# Replacements in a minibinder against a SAP domain-containing protein

Target, a SAP domain-containing protein from Chloroflexota (possibly a single domain of it): MNIDKLLVECRSDDLAHALRELGLPVTGTKPQRIERLVQHHVGGGATSDILGALKPEDLRRAAKAIKFEGA

Starting minibinder, 81 residues: SREVRKAKKIIRRIGVENPDIIIALLDLFEDEIDIFLEALAEVLVEEEPSESLFREIIEKVKNRVSEEDFERFLEFLEEAQ

Computed backbone of the complex, before any changes:
């Protein structure tokens, strides 16, 4: 799933910010934070909501990182 | 729609001057690709980037999506103008 590839490139603090914006539990390790966001997406959470909860500089950095490794 | 408005905000925050990053977002939208393409078309029309930048983005979309999705993108561009 491509959104999980993006979230791996985010900092754990940025993932916490996104979880807070989405009203999801914030605690845990980086893998746990990623899994919550992935479960939210699989459960019908729109891509735009998840990406919109990331700060722009974090999204730009993470998206740049994944384009060199492929889809 | 609400999803299109949110996608437009994301594209504006990234900036159309960053075409490689904008195109990477196509992969993130997967089964929501028409939401992204509509949002991108609207932002491109609204922001009126340079002709060279506009052409670069169009070519990158064409090379990244199916023929069907590209035709829909062109329709969104016409509708936004």
């Amino acid at each position: 799933m491509n959104i999980d590839k993006l979230l791996v490139e985010c900092r754990s603090d940025d993932l916490a910010h996104a979880l807070r914006e989405l009203g999801l539990p914030v605690t845990g390790t980086k893998p746990q934070r990623i899994e919550r966001l992935v479960q939210h997406h699989v459960g019908g959470g729109a891509t735009s909501d998840i990406l919109g909860a990331l700060k722009p500089e974090d999204l730009r950095r993470a998206a740049k990182a994944i384009k060199f490794e492929g889809a | 729609s609400r999803e299109v408005r949110k996608a437009k905000k994301i594209i504006r925050r990234i900036g159309v001057e960053n075409p490689d990053i904008i195109i990477a977002l196509l992969d993130l939208f997967e089964d929501e690709i028409d939401i992204f393409l509509e949002a991108l078309a609207e932002v491109l029309v609204e922001e009126e980037p340079s002709e060279s930048l506009f052409r670069e983005i169009i070519e990158k979309v064409k090379n990244r999506v199916s023929e069907e999705d590209f035709e829909r993108f062109l329709e969104f561009l016409e509708e936004a103008q």

The site was largely helical, combining the target's N-terminus with the stretch from A46 to K67. Binder helix 1 laid I10, R13 and I14 along target residues from S48 to R60, while helix 2 set L28 and F29 against target L51 and its surroundings. Salt bridges joined binder K6 to target D49 and binder D20 to target K67.

All structures were computed, and the binding outcomes came from assessing predicted interfaces, not from measurement. Each candidate carried replacements in the binder and was compared with the current lead, initially the starting design.

## I14W and R64Y

Together, I14W and R64Y were predicted to impair binding. In helix 1, I14 had rested on target L59 and R60; tryptophan spread across L51, L54, K55, P56 and L59, and binder R13 lost its backbone hydrogen bond to target R60. Binder position 64, in helix 4, made no steady contact in either form, so the bulky indole was the likelier cause, though it was not tested alone.

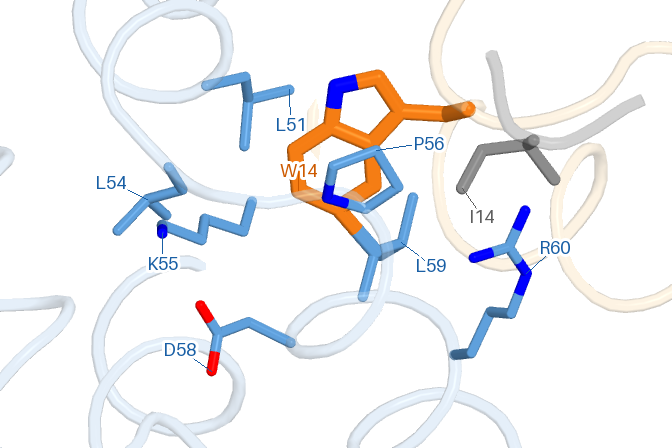
Binder I14W, with the old side chain in gray, the new one in orange, and target residues including L51, P56, L59 and R60 in blue. Dashes in these pictures mark polar contacts in a single prediction; the text goes by what most predictions agree on, which may be fewer bonds.

## E3Q

E3Q was predicted to impair binding severely. E3, in helix 1, had only grazed target A46 and S48, yet the glutamine candidate could not be placed reliably on the target. The replacement removed a negative charge, but the contacts did not explain so large an effect.

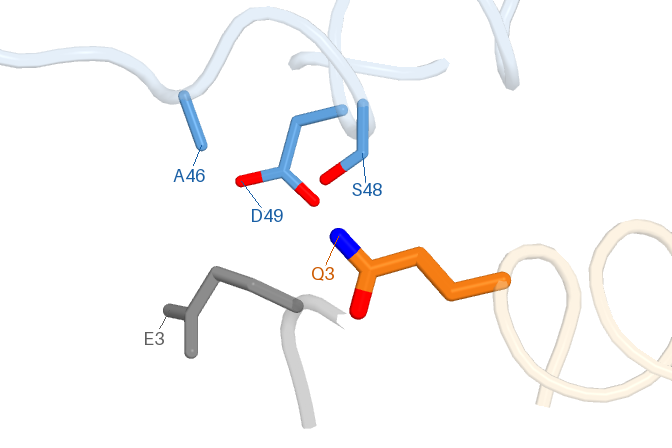
E3Q, overlaid on the earlier design's pose, near target A46, S48 and D49.

## A24V

A24V was predicted to improve binding and became part of the current lead. Alanine in helix 2 had scarcely reached target A63, whereas valine packed against it, as did binder I21. The added methyl groups plausibly filled a small hydrophobic gap, outweighing some lost packing by binder K6 and I10.

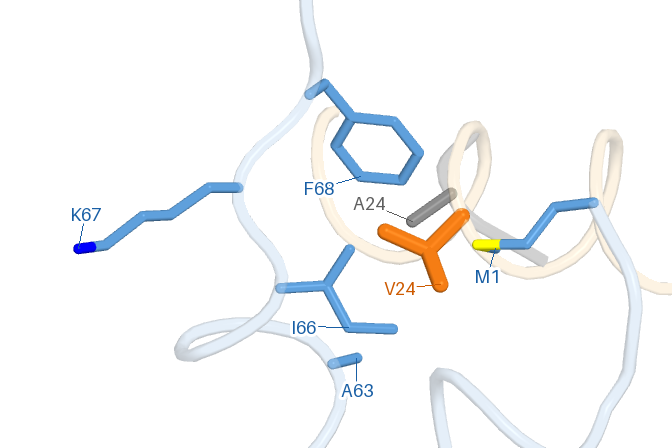
A24V beside target A63, I66 and K67.

## F29L

With F29L, predicted binding was sharply impaired. The phenyl ring in helix 2 had covered target T47, S48 and L51, and leucine left no well-defined complex. Hydrophobic character alone was apparently insufficient without the ring's broad, flat surface.

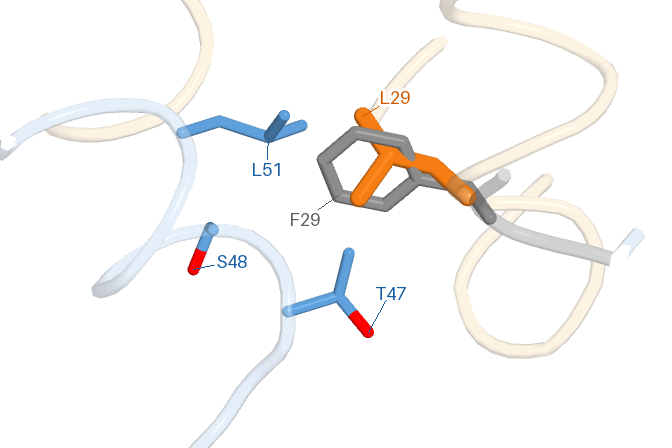
F29L with target T47, S48 and L51.

## V24Y

Tyrosine in place of V24 was predicted to impair binding greatly. It kept valine's contact with target A63 and also reached L6 and I66, but binder I21 lost A63 and binder R13 lost a hydrogen bond to the target G52 backbone. The large ring may have shifted how the binder sat.

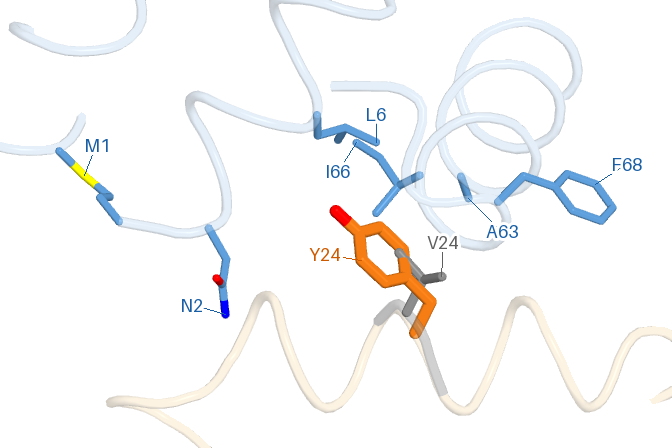
V24Y among target L6, A63 and I66.

## R13M and L28Y

The pair R13M and L28Y strongly impaired predicted binding. Methionine in helix 1 retained contacts with target P56 and R60 but lacked arginine's hydrogen bond to the G52 backbone. In helix 2, Y28 traded target L51 for I66 and gained a backbone hydrogen bond to T47. Either loss could have mattered, and the effects were not separated.

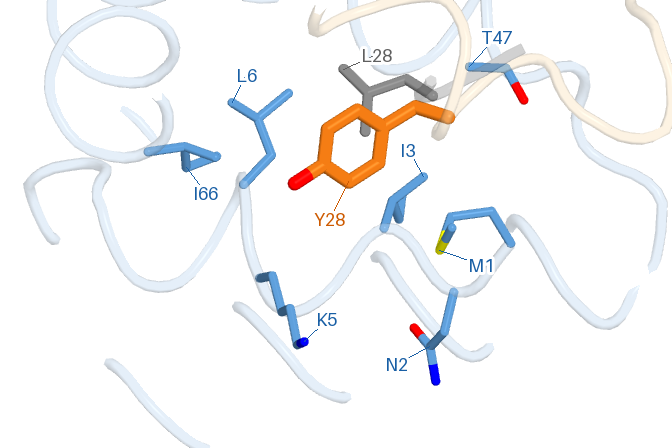
L28Y with target M1, I3, L6, T47 and I66.

## L28D

L28D was predicted to impair binding severely. Leucine had nestled among target M1, I3, L6 and L51, while the aspartate candidate had no dependable binding orientation. Burying a short, charged side chain in this nonpolar patch was probably costly.

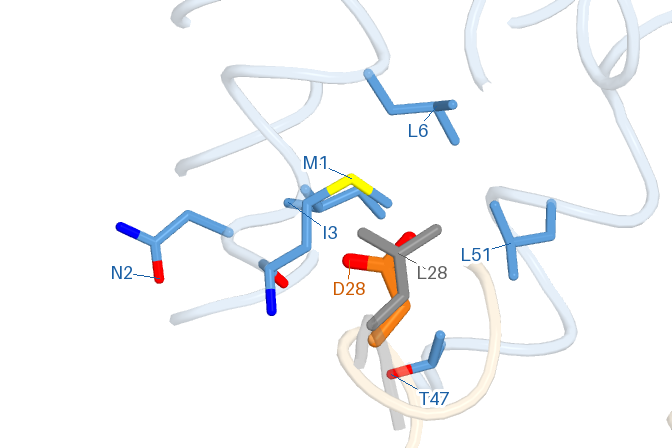
L28D facing target M1, I3, L6 and L51.

## K6R and I21H

A large impairment of binding was predicted for K6R with I21H. Arginine preserved the helix 1 salt bridge to target D49. In helix 2, I21 had contacted target R60, A63 and K64, and histidine no longer reached R60. The more polar ring seemed the likelier problem, although neither replacement was isolated.

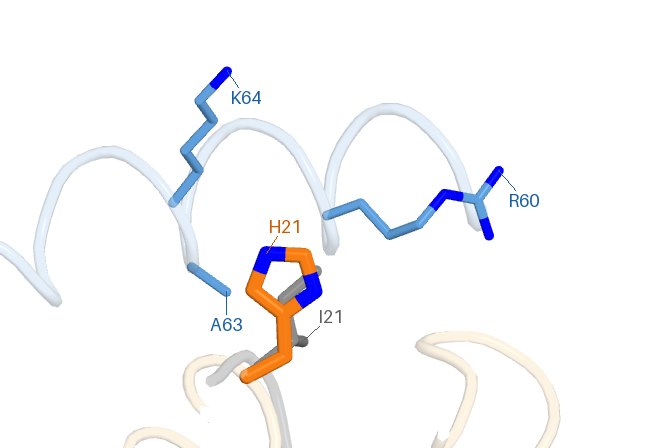
I21H next to target R60, A63 and K64.

## A7R and F29K

Combining A7R with F29K was predicted to impair binding heavily. A7, in helix 1, had only brushed target S48, while F29 had lain against T47, S48 and L51. The candidate's placement was uncertain. Loss of the ring offered an explanation consistent with F29L, but the added arginine may also have contributed.

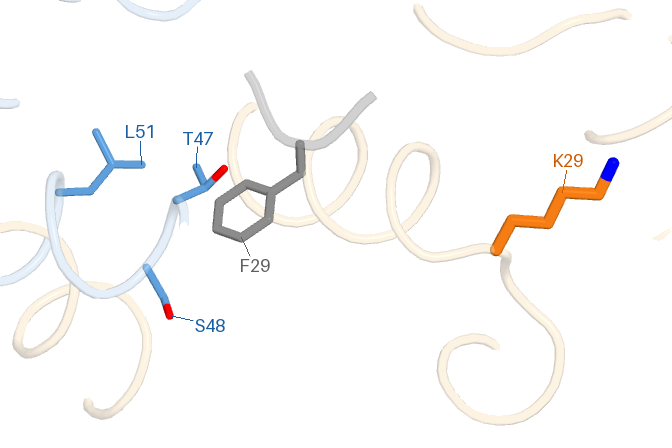
F29K, superimposed on the earlier design's pose, with target T47, S48 and L51.

## V24M

V24M greatly impaired binding in the prediction. Valine had fitted against target A63, but methionine yielded no reliable arrangement of the two chains. Taken with V24Y, this suggested room for only a compact side chain.

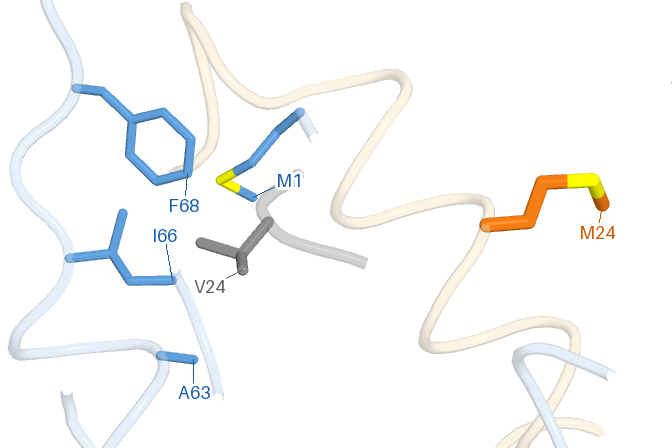
V24M, laid onto the earlier design's pose, near target M1, A63 and I66.

## E30Y and E32T

The loop replacements E30Y and E32T were predicted to improve binding, and both joined A24V in the current lead. Y30 still lay against target M1, without glutamate's hydrogen bond to its backbone, and T32 gave up the hydrogen bond to target T47. Elsewhere, binder I10 gained target S48 and G52, and binder L25 gained target L59. Shedding the negative charges may have let the helices settle better, but neither replacement could be credited alone.

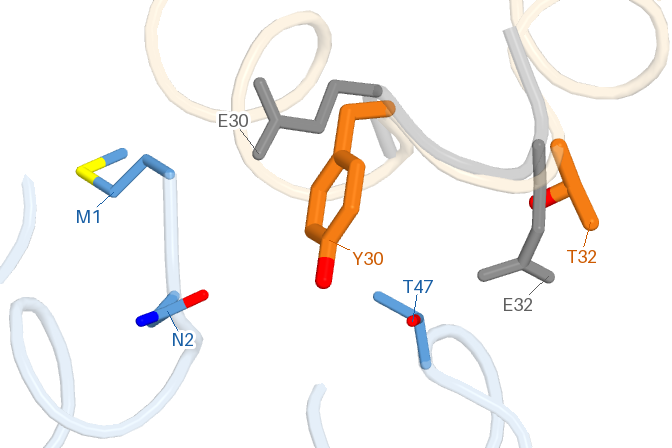
E30Y and E32T with target M1, N2 and T47.

## L25F

For L25F, the prediction was severely impaired binding. L25, in helix 2, had touched target L59, and with phenylalanine the complex became poorly defined. The rigid ring may have crowded the interface or the binder's own core.

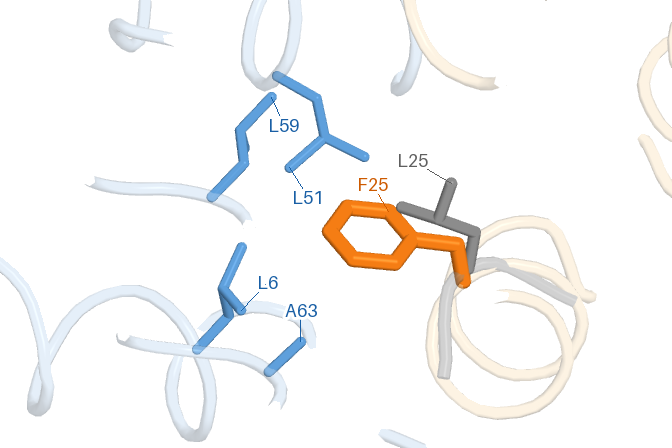
L25F near target L6, L51, L59 and A63.

## I14Y

I14Y was predicted to impair binding strongly. Isoleucine had contacted target L59, and tyrosine added P56 and R60, but binder I21 lost target A63 and K64 and binder I10 lost target G52. As with tryptophan, a larger side chain here appeared to gain local contact at the expense of the wider fit.

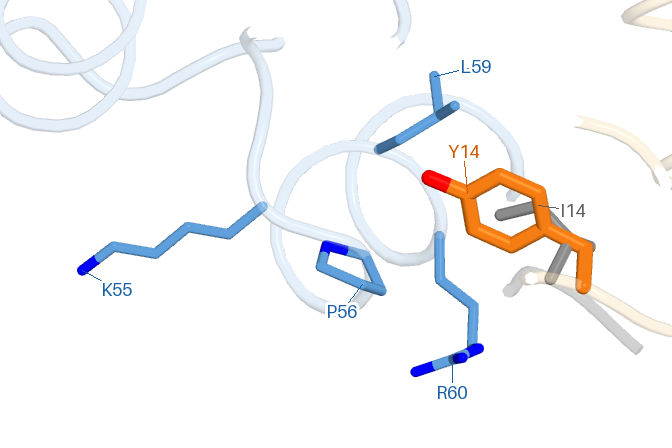
I14Y against target K55, P56, L59 and R60.

## L28Y and F29Y

Introducing both L28Y and F29Y sharply impaired predicted binding. Y28 again lost target L51, while reaching N2 and I3 and forming a backbone hydrogen bond to T47. Y29 kept phenylalanine's packing and added a hydrogen bond to target S48. Binder D27 lost its hydrogen bond to target M1, and binder Y30 its packing there. The recurrence of L28Y cast suspicion on it, though it never appeared alone.

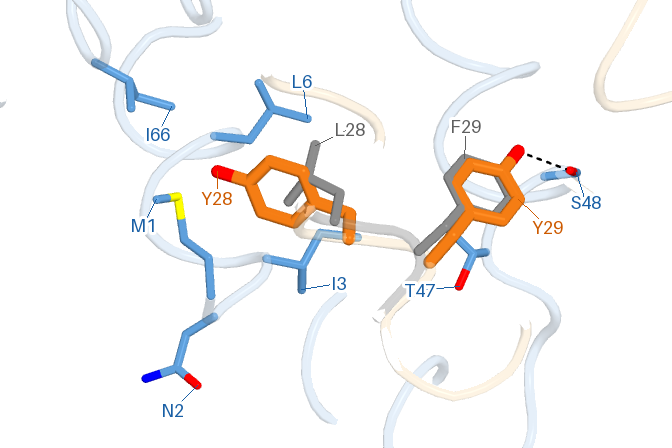
L28Y and F29Y with target M1, N2, I3, L6, T47 and S48.

## V24R and L28M

The candidate carrying V24R and L28M was predicted to have greatly impaired binding. V24 had met target A63, and L28 had met M1, L6 and L51; afterwards, no trustworthy placement emerged. A long, charged arginine probably suited the tight space at binder position 24 poorly, but methionine's share remained unknown.

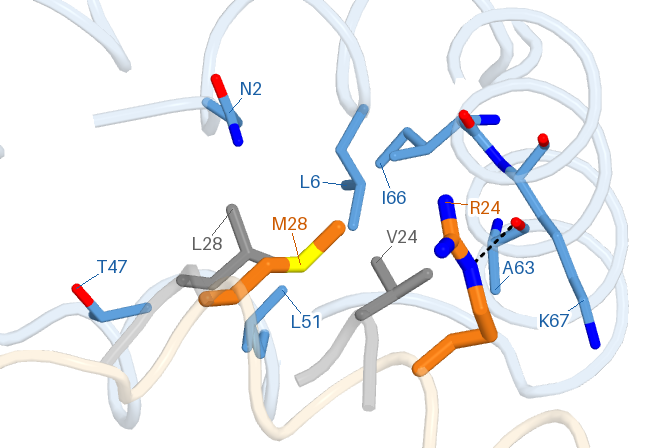
V24R and L28M among target L6, L51, A63 and I66.

## I10V

I10V left predicted binding essentially unchanged and was not carried forward. The shorter helix 1 side chain kept target S48 and L51 but lost G52, while binder K6 gained packing with target D49 and binder I14 a backbone hydrogen bond to target R60. Isoleucine's extra carbon seemed dispensable.

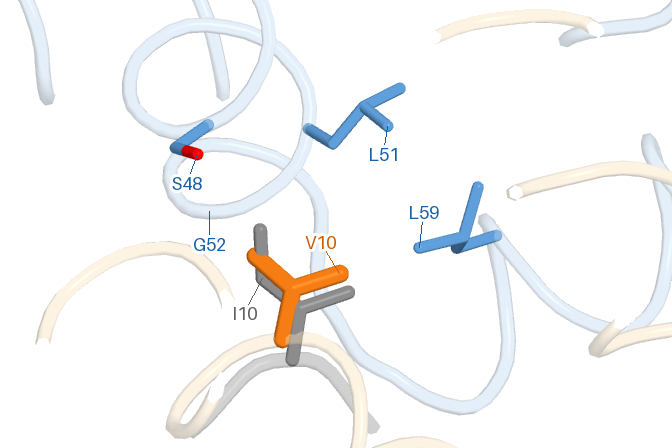
I10V beside target S48, L51 and G52.

## I21Q

Replacing I21 with glutamine was predicted to impair binding severely. Isoleucine had lain along target R60, A63 and K64, whereas this candidate could not be positioned with confidence. Despite its charged residues, that surface probably offered mainly the alanine methyl and the aliphatic stems of arginine and lysine, a poor match for an amide.

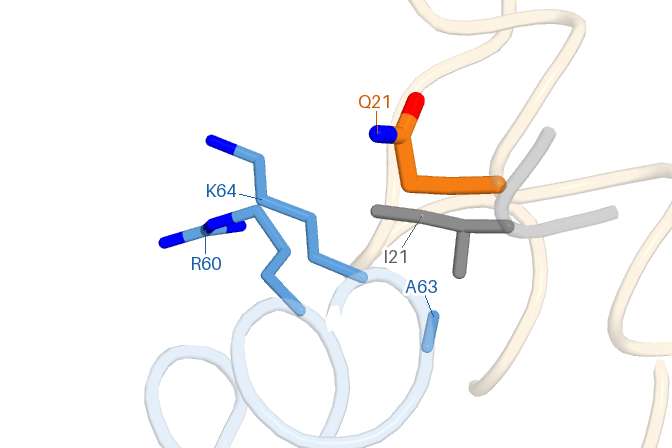
I21Q with target R60, A63 and K64.

## I21L

I21L was predicted to improve binding and entered the current lead. Leucine kept target A63 and K64 and exchanged R60 for K67, which binder V24 now also touched. Binder I10 lost target G52, and binder L25 lost target L59. Because leucine and isoleucine are isomers, the gain likely reflected branching that better matched this target helix.

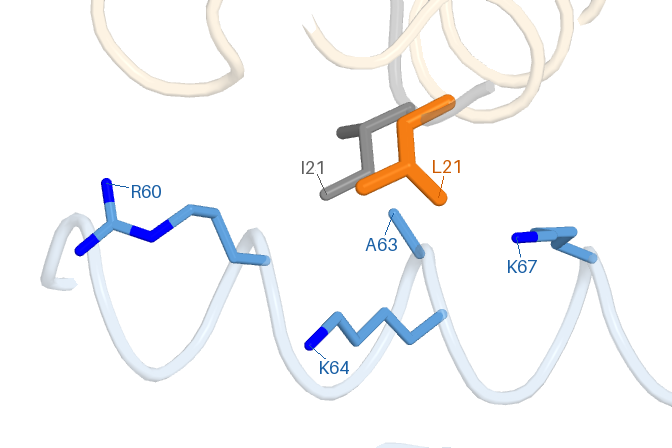
I21L alongside target R60, A63, K64 and K67.

## The final design

The highest-ranked design carried I21L, A24V, E30Y and E32T. Together they were predicted to improve binding greatly over the start, and the interface was modelled with confidence.

Final sequence: SREVRKAKKIIRRIGVENPDLIIVLLDLFYDTIDIFLEALAEVLVEEEPSESLFREIIEKVKNRVSEEDFERFLEFLEEAQ

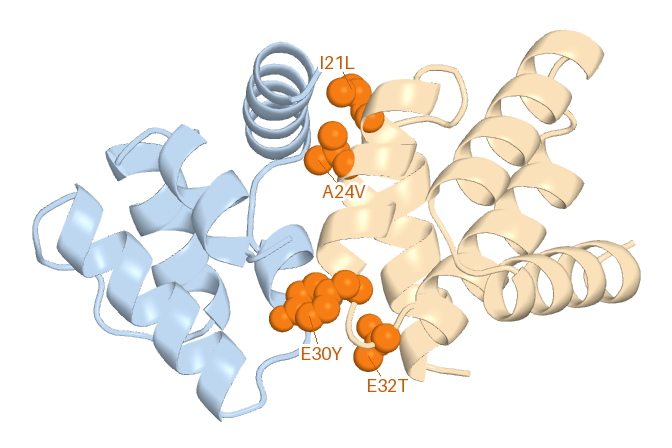
The whole final complex, with the target in pale blue, the binder in pale orange, and side chains differing from the start as orange spheres.

## What the predictions favored

The predictions favored closely sized hydrophobic side chains on binder helix 2: leucine at 21 against target A63, K64 and K67, compact valine at 24 against A63, I66 and K67, leucine at 28 against M1, L6 and L51, and phenylalanine at 29 over T47, S48 and L51. In the following loop, Y30 with T32 was preferred to the pair of glutamates.

On binder helix 1, they favored isoleucine or valine at 10 and isoleucine at 14. Polar contacts framed this packing, although their individual value was not tested: binder R13 hydrogen-bonded to the target backbone at G52 and L54, binder D27 paired backbones with target M1, and binder K6 and D20 formed salt bridges with target D49 and K67, respectively.

The predictions argued against aromatic bulk at binder positions 14, 24 and 25 and probably 28, long side chains at 24, polar or charged ones at 21 and 28, loss of the ring at 29 and, for unclear reasons, E3Q. Side chains that fitted the available space generally fared better than those that simply reached more of the target.